Engineer: A glutamate in a loop of our target, a DUF493 domain-containing protein from Bacteroidota, sits among four heavy-chain side chains of an antibody Fv.

Target: MDLDKEKEFYDTLKERLEKTSTFPTTYLYKFIVPTEGTGVKEIESAFDDTNAIVINKLSKNGKFTSVSISLPLDSADAIIAYYKKVATVEGLISL

Starting Fv: VH: QVQLVQSGAEVKKPGASVKVSCKASGYIFTDYPIHWVRQAPGQGLEWMGYINPKKRTTKYNEKFRGKATMTSDTSASTAYMELSSLRSDDTAVYYCARNAIFSLALGYWGQGTTVTVSS VL: DIVMTQSPSTLSASVGDRVTITCKASQDVDFFLAWYQQKPGKAPKLLISDATNLESGVPSRFSGSGSGTEFTLTISSLQPDDFATYFCQQAVDTPWTFGQGTKLEIK

Co-folded model of the target and the binder:
């Protein structure tokens, strides 16, 4: 029975962030999405309200694009909010 | 809490069609694609394709293009796969599945629908 | 299509054994590799995503390793519940393809 796997994911992430960081901190997101489609634009749009530094790189075979996003954030909850904002982008992997 | 519940087993004659349903609950249906995977008796798994209900787009394994048609009904939180011109080698268990969070891997699976095609 | 080849096809082992299953891809799949467990009459269950990430609720005796073209699933101390068929799957290029399966049987 796999109840609330997604809640457990976020609860575990929050505990780790609070243990390992003092806030505010500059946080680095690393996302991978298919190069085809709208995934890169969707991720970038999720951070449009910020002055985040965004770097895109194609994978070796060009099928995926890595999107690295760096910005200062005030809490673990603020970090998690952006994870939740992009979680439903088609084909998104988070490193 | 994520659940995918599929329609019941089907017995069909060659040449007929079948439409399998996959009702999703425990999440916002339009937030994730629904994949379809088949398993012939005693065989491995074959990815058939997916439908993205938010974008209303499909991606097919070319092996099943023309055989399978994937649709969805957002108001019912349900994905469908229709198989046309059934042949005996279409006999299989058909699964629907959803991606795990932050992954291309299939983290949630329906219970499977057995489709039997026989004379 | 990317061909995923598992070895061995069948493995006999005893409770408590350490077992390793290998998956080889015909092309570089980076880390986009998943492992599934399937018991007779049941849907597959995701064990490992992205080559090494243990899924929530999966026992820690399961681990994955590898990248590129060669991957392993390891069960450090086999339990009765672990006798099943295991599949790897690449997700780098469509059609996404599964290995042929490895049946883990009780010795």
């Amino acid at each position: 029975m796999d109840l609330d796997k997604e809640k457990e994911f976020y609860d575990t992430l929050k505990e780790r962030l609070e243990k390992t960081s003092t806030f505010p901190t500059t946080y680095l997101y690393k996302f991978i999405v298919p190069t085809e489609g709208t995934g890169v634009k969707e991720i970038e749009s999720a951070f449009d309200d910020t002055n985040a530094i965004v770097i895109n790189k194609l994978s070796k075979n060009g099928k995926f694009t890595s999107v690295s996003i760096s910005l200062p954030l005030d809490s673990a909850d603020a970090i998690i909010a952006y994870y939740k904002k992009v979680a439903t982008v088609e084909g998104l992997i988070s490193l | 809490q994520v659940q995918l519940v599929q329609s019941g087993a089907e017995v069909k004659k060659p040449g007929a069609s079948v439409k399998v349903s996959c009702k999703a609950s425990g999440y916002i249906f339009t937030d994730y694609p629904i994949h379809w995977v088949r398993q012939a008796p005693g065989q491995g798994l074959e990815w058939m394709g997916y439908i993205n209900p938010k974008k209303r787009t499909t991606k097919y394994n070319e092996k099943f293009r023309g055989k399978a048609t994937m649709t969805s009904d957002t108001s019912a939180s349900t994905a469908y796969m229709e198989l046309s011109s059934l042949r005996s080698d279409d006999t299989a268990v058909y699964y629907c599945a959803r991606n795990a969070i932050f992954s291309l891997a299939l983290g949630y699976w329906g219970q499977g629908t057995t489709v039997t095609v026989s004379s | 299509d990317i061909v995923m080849t598992q070895s061995p096809s069948t493995l006999s082992a005893s409770v408590g054994d350490r077992v390793t299953i290998t998956c080889k891809a015909s092309q570089d799949v980076d880390f986009f590799l998943a492992w599934y467990q399937q018991k007779p009459g049941k849907a597959p269950k995701l064990l490992i995503s992205d080559a090494t990430n243990l899924e929530s609720g999966v026992p820690s005796r399961f681990s994955g390793s590898g990248s590129g073209t060669e991957f392993t699933l390891t069960i450090s101390s086999l339990q009765p519940d672990d006798f099943a068929t295991y599949f790897c799957q690449q997700a780098v290029d469509t059609p996404w393809t599964f290995g042929q399966g490895t049946k883990l049987e009780i010795k």

Analyst: That is target Glu90, met by heavy-chain Pro33, Tyr50, Asn52 and Lys55, numbering each chain sequentially. All structures and binding effects here are computed, not measured.

Engineer: How would binding shift with leucine in place of heavy-chain Lys55?

Analyst: It would likely weaken. This CDR-H2 lysine forms salt bridges with target Glu42 and Glu90 and hydrogen-bonds to Thr38. Leucine's side chain can do neither, though its placement is uncertain. The starting design remains our reference.

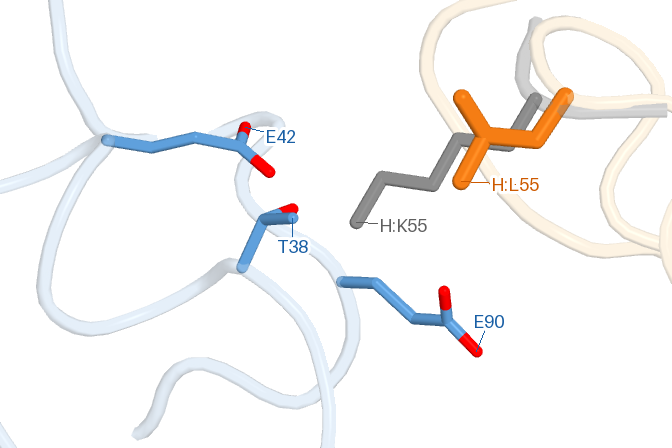
Leucine (orange) in place of heavy-chain Lys55 (gray), overlaid on the earlier pose, with target Thr38, Glu42 and Glu90 (blue). Each close-up shows one of several predicted models, with close polar atoms joined by dashes; the text follows the consensus of the predictions, so the two can differ.

Engineer: Which direction does affinity move with isoleucine in place of light-chain Phe32?

Analyst: Sharply upward, by prediction, making this the reference. In CDR-L1, isoleucine keeps the ring's contacts with target Phe64 and Ile93 but loses target Ile32. A smaller hydrophobe may fit better, though contacts alone don't explain the gain.

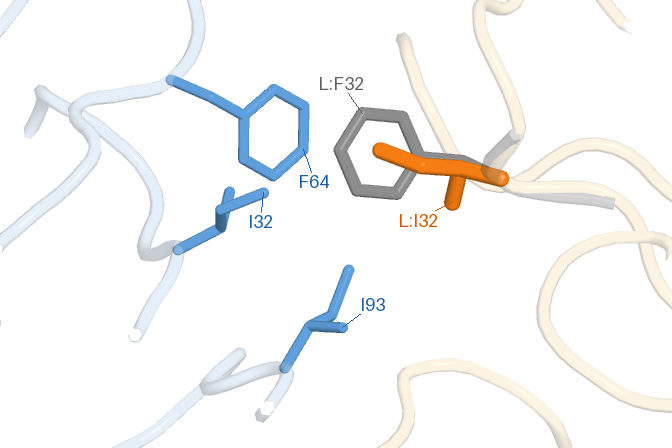
Isoleucine in place of light-chain Phe32, with target Ile32, Phe64 and Ile93.

Engineer: How would you categorise leucine in place of heavy-chain Ile101?

Analyst: Affinity-enhancing in the model, so it carries forward. Both isomers lie against target Glu6, Phe9 and Tyr10. Different branching may let CDR-H3 settle better, as heavy-chain Tyr108 gains a hydrogen bond to target Glu6.

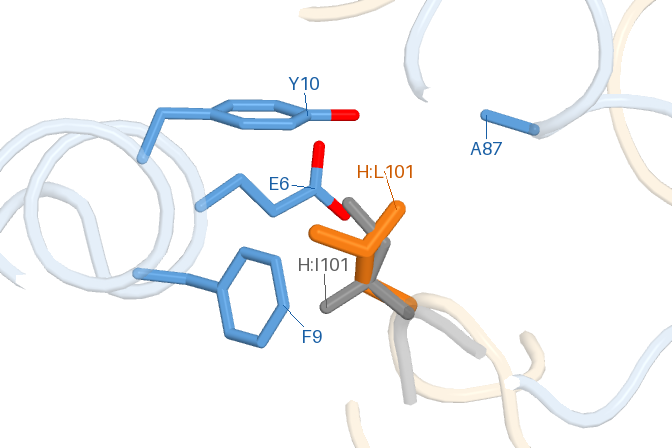
Leucine in place of heavy-chain Ile101, with target Glu6, Phe9 and Tyr10.

Engineer: Does methionine in place of heavy-chain Leu104 reduce affinity?

Analyst: No, predicted affinity seems steady, and leucine stays. Methionine loses target Phe64 but still covers Gly91 and Ile93, which apparently suffices.

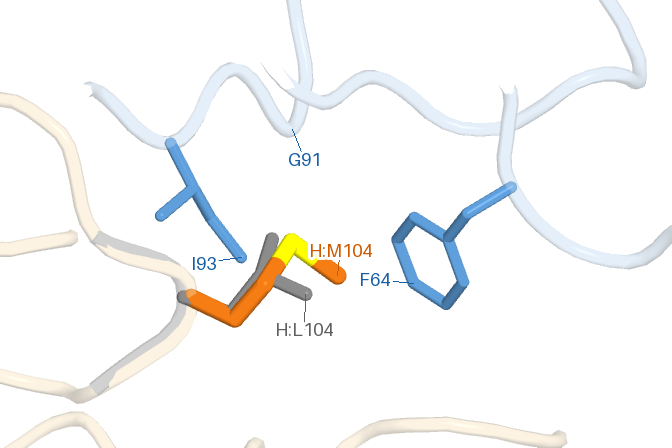
Methionine in place of heavy-chain Leu104, with target Phe64, Gly91 and Ile93.

Engineer: What is your verdict on histidine in place of heavy-chain Leu101, with arginine in place of light-chain Ser56?

Analyst: Unfavourable; modelled binding falls, and neither is kept. Histidine adds a hydrogen bond to target Tyr10, and arginine trades serine's hydrogen bond with target Glu8 for a salt bridge. However, heavy-chain Phe102 and Tyr108 lose hydrogen bonds to the target, perhaps outweighing those gains.

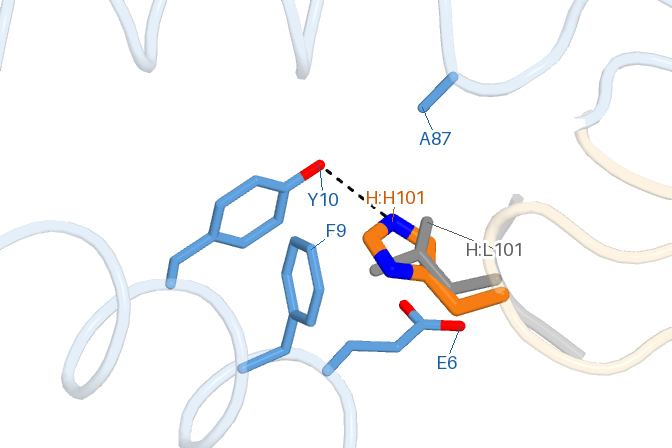
Histidine in place of heavy-chain Leu101, with target Glu6, Phe9 and Tyr10.

Engineer: How would binding shift with isoleucine in place of heavy-chain Leu104 and arginine in place of light-chain Ile32?

Analyst: It would likely weaken, so the reference stands. The heavy-chain position loses target Phe64, and the light-chain position loses target Ile93. Thinner hydrophobic packing from either swap could be responsible.

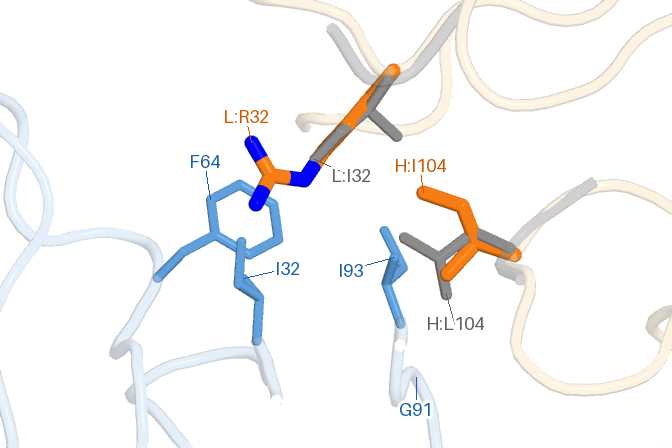
Isoleucine in place of heavy-chain Leu104 and arginine in place of light-chain Ile32, with target Phe64 and Ile93.

Engineer: Which way does affinity move with asparagine in place of heavy-chain Lys55?

Analyst: Downward, as computed, so lysine stays. Asparagine makes no lasting contact, probably because it lacks the reach and charge to bridge the two target glutamates.

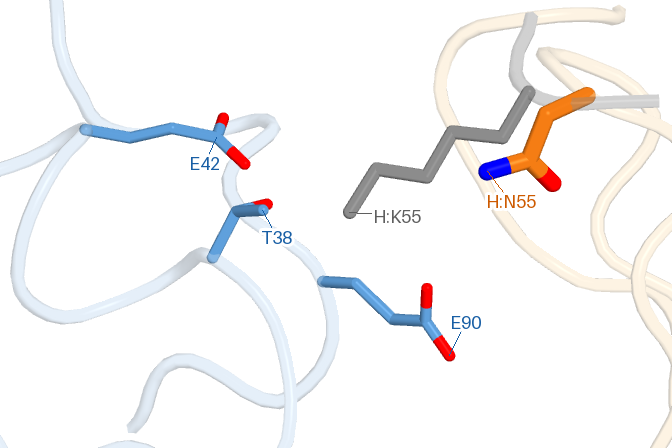
Asparagine in place of heavy-chain Lys55, with target Thr38, Glu42 and Glu90.

Engineer: Categorise tyrosine in place of light-chain Val92.

Analyst: Predicted to be affinity-enhancing, and this becomes the reference. In CDR-L3, valine touches only target Phe64. Tyrosine also rests against Lys63 and hydrogen-bonds to Asn61 in the adjoining target loop, although added contacts need not be the cause.

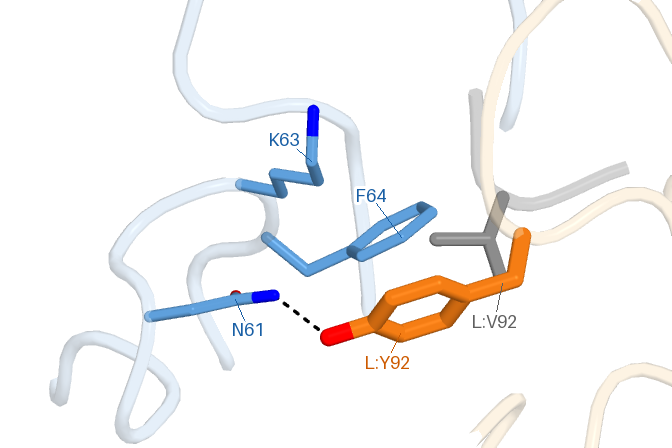
Tyrosine in place of light-chain Val92, with target Asn61, Lys63 and Phe64.

Engineer: Does putting isoleucine back in place of heavy-chain Leu101 reduce affinity?

Analyst: Yes, modelled affinity decreases, so leucine remains. Isoleucine touches the same target residues, but heavy-chain Tyr108 loses its bond to target Glu6, and light-chain packing on target Lys5 loosens. Branching again seems to act through neighbours.

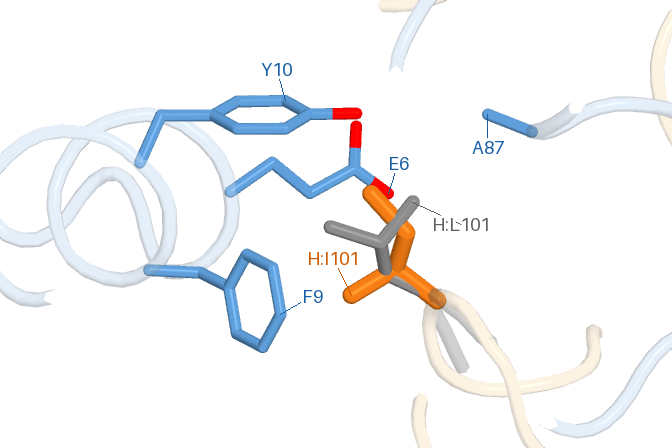
Isoleucine in place of heavy-chain Leu101, with target Glu6, Phe9 and Tyr10.

Engineer: What verdict would you give lysine in place of light-chain Asp93?

Analyst: Strongly unfavourable for predicted binding; aspartate stays. Its salt bridge with target Lys63 disappears, and the new lysine finds no stable partner, plausibly because like charges repel.

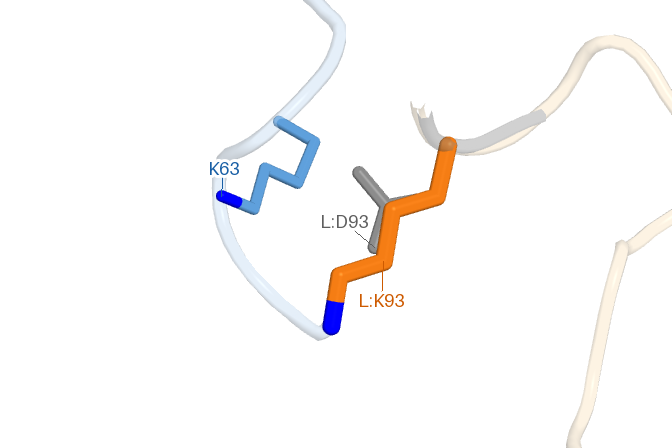
Lysine in place of light-chain Asp93, with target Lys63.

Engineer: How would binding respond to histidine in place of heavy-chain Lys55 and lysine in place of heavy-chain Tyr108?

Analyst: It would likely weaken greatly, so both are dropped. Neither newcomer holds the target, sacrificing the salt bridges to target Glu42 and Glu90 and tyrosine's contacts with target Lys5 and Glu6. This step cannot apportion the loss.

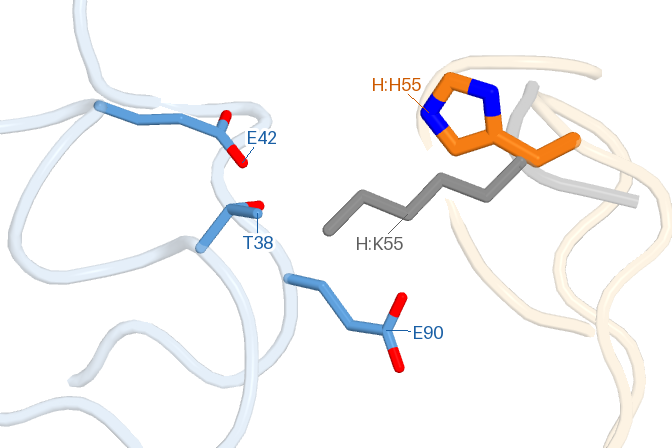
Histidine in place of heavy-chain Lys55, with target Thr38, Glu42 and Glu90.

Engineer: Where does affinity go with tyrosine in place of heavy-chain Arg98 and arginine in place of light-chain Glu55?

Analyst: Steeply downward in the model, leaving the reference unchanged. Tyrosine forfeits a salt bridge to target Glu6, while the new arginine puts positive charge beside target Lys5, formerly the glutamate's partner. Both broken pairs may contribute.

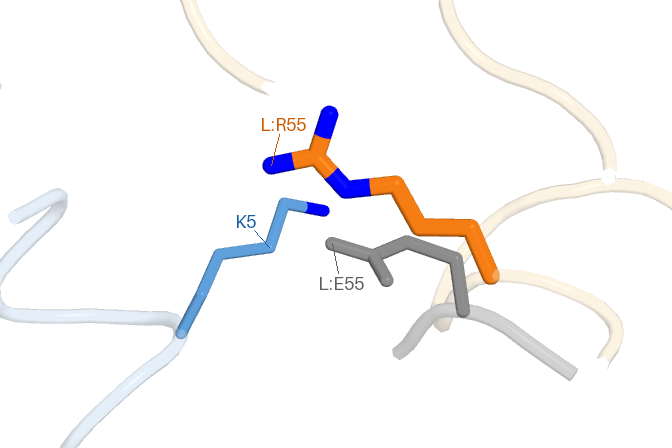
Arginine in place of light-chain Glu55, with target Lys5.

Engineer: Categorise glutamate in place of light-chain Ser56.

Analyst: Affinity-neutral, by prediction; serine stays. This CDR-L2 position still touches target Lys5 but loses its hydrogen bond to target Glu8. New packing against that glutamate may offset the like-charge penalty.

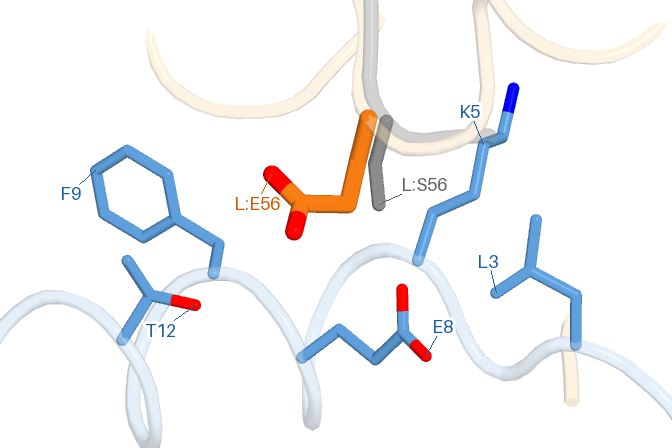
Glutamate in place of light-chain Ser56, with target Lys5 and Glu8.

Engineer: Does serine in place of heavy-chain Leu101, with phenylalanine in place of heavy-chain Ser103, reduce affinity?

Analyst: Yes, expected affinity drops sharply, and neither is kept. The reference has leucine against the target's Phe9 and Tyr10, and serine bonded backbone to backbone with target Leu92. Lost packing or crowding is conceivable, but the variant's pose is too uncertain to tell.

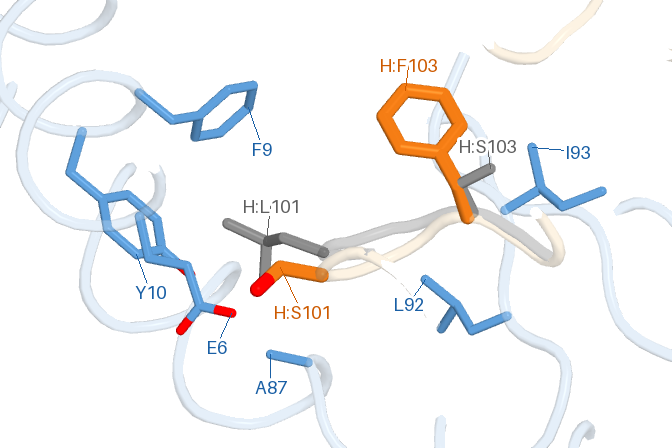
Serine and phenylalanine in place of heavy-chain Leu101 and Ser103, overlaid on the earlier pose, with target Phe9, Tyr10 and Leu92.

Engineer: Your verdict on alanine in place of light-chain Tyr92?

Analyst: Neutral; computed binding is flat, and tyrosine remains. Alanine gives up target Asn61 and Lys63 and only grazes Phe64. Tyrosine's extra contacts therefore look dispensable; perhaps its earlier advantage comes from removing valine.

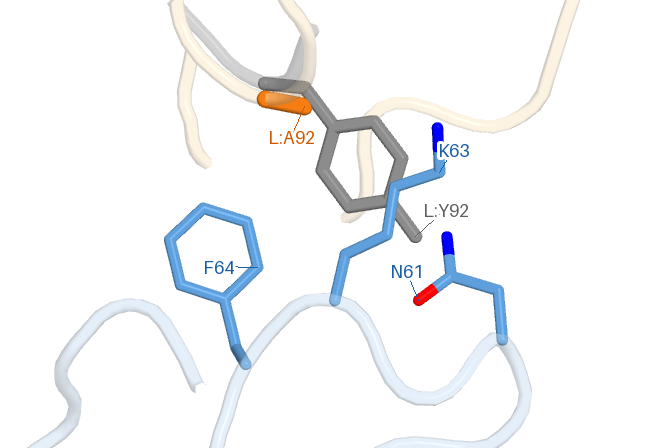
Alanine in place of light-chain Tyr92, with target Asn61, Lys63 and Phe64.

Engineer: How would binding shift with threonine in place of heavy-chain Ser103 and arginine in place of heavy-chain Leu104?

Analyst: It is predicted to strengthen, and both join the reference. Arginine preserves packing against target Phe64, Gly91 and Ile93 and adds a hydrogen bond to that glycine's backbone. Threonine only brushes the target, losing serine's backbone bond to Leu92. Neither swap can take sole credit.

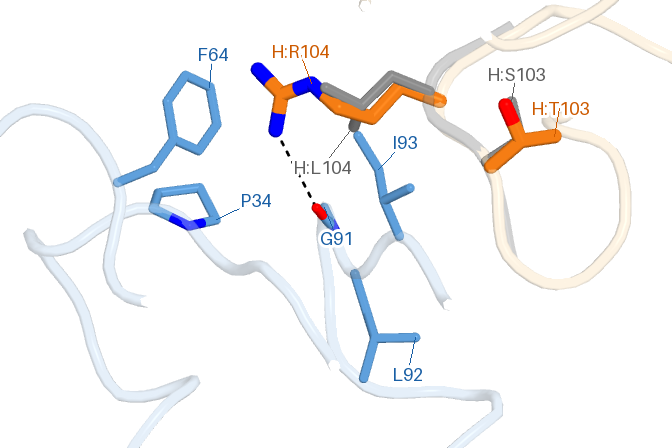
Threonine and arginine in place of heavy-chain Ser103 and Leu104, with target Phe64, Gly91, Leu92 and Ile93.

Engineer: Which direction does affinity take with tyrosine in place of heavy-chain Lys55 and histidine in place of light-chain Phe31?

Analyst: Far downward, as modelled, so the reference holds. Tyrosine offers a hydrogen bond to target Glu42 but no salt bridges. Histidine merely skims target Ile32, Ile93 and Leu95, where phenylalanine nestles. Lost charge and lost packing may both matter.

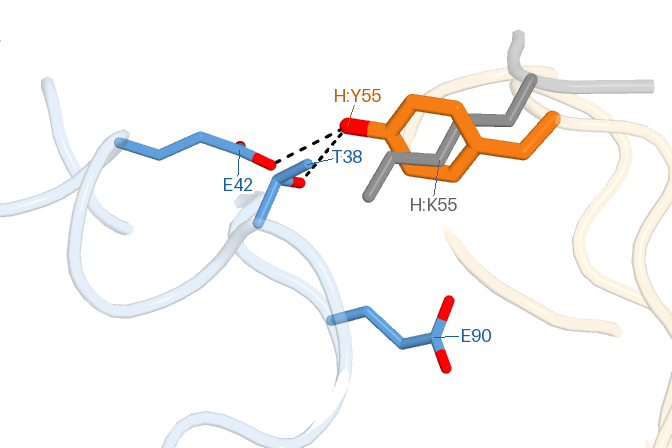
Tyrosine in place of heavy-chain Lys55, with target Thr38, Glu42 and Glu90.

Engineer: Which design ranks highest?

Analyst: The one with heavy-chain Leu101, Thr103 and Arg104 and light-chain Ile32 and Tyr92. It is predicted to bind far better than the start, with a confidently modelled interface.

Final Fv: VH: QVQLVQSGAEVKKPGASVKVSCKASGYIFTDYPIHWVRQAPGQGLEWMGYINPKKRTTKYNEKFRGKATMTSDTSASTAYMELSSLRSDDTAVYYCARNALFTRALGYWGQGTTVTVSS VL: DIVMTQSPSTLSASVGDRVTITCKASQDVDFILAWYQQKPGKAPKLLISDATNLESGVPSRFSGSGSGTEFTLTISSLQPDDFATYFCQQAYDTPWTFGQGTKLEIK

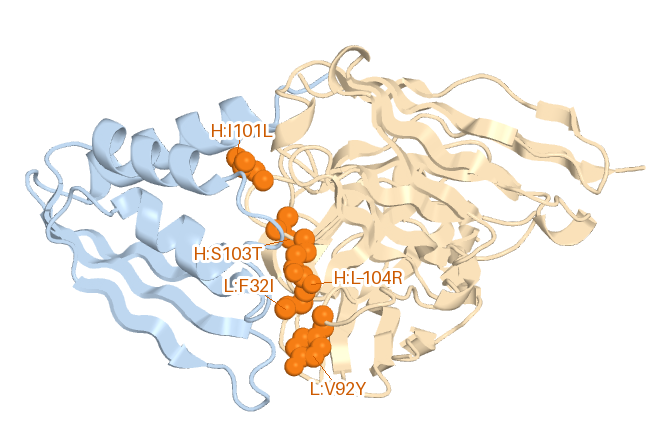
The final complex, with the target pale blue, the binder pale orange and changed side chains as orange spheres.

Engineer: What does this target want from a binder?

Analyst: The predictions favour complementary charges: heavy-chain Lys55 for target Glu42 and Glu90, heavy-chain Arg98 for target Glu6, and light-chain Asp93 for target Lys63.

They also favour fitted hydrophobes. Heavy-chain Leu101 outdoes isoleucine against target Phe9 and Tyr10, beside the extensively packed but unvaried heavy-chain Phe102. Light-chain Phe31 and Ile32 cover the patch around target Ile93, where heavy-chain Arg104 is favoured together with Thr103. Light-chain position 92 accepts tyrosine or alanine.

The models argue against removing or reversing those paired charges, and against polar replacements at heavy-chain 101 or light-chain 31 and 32, though that last warning rests only on combined swaps.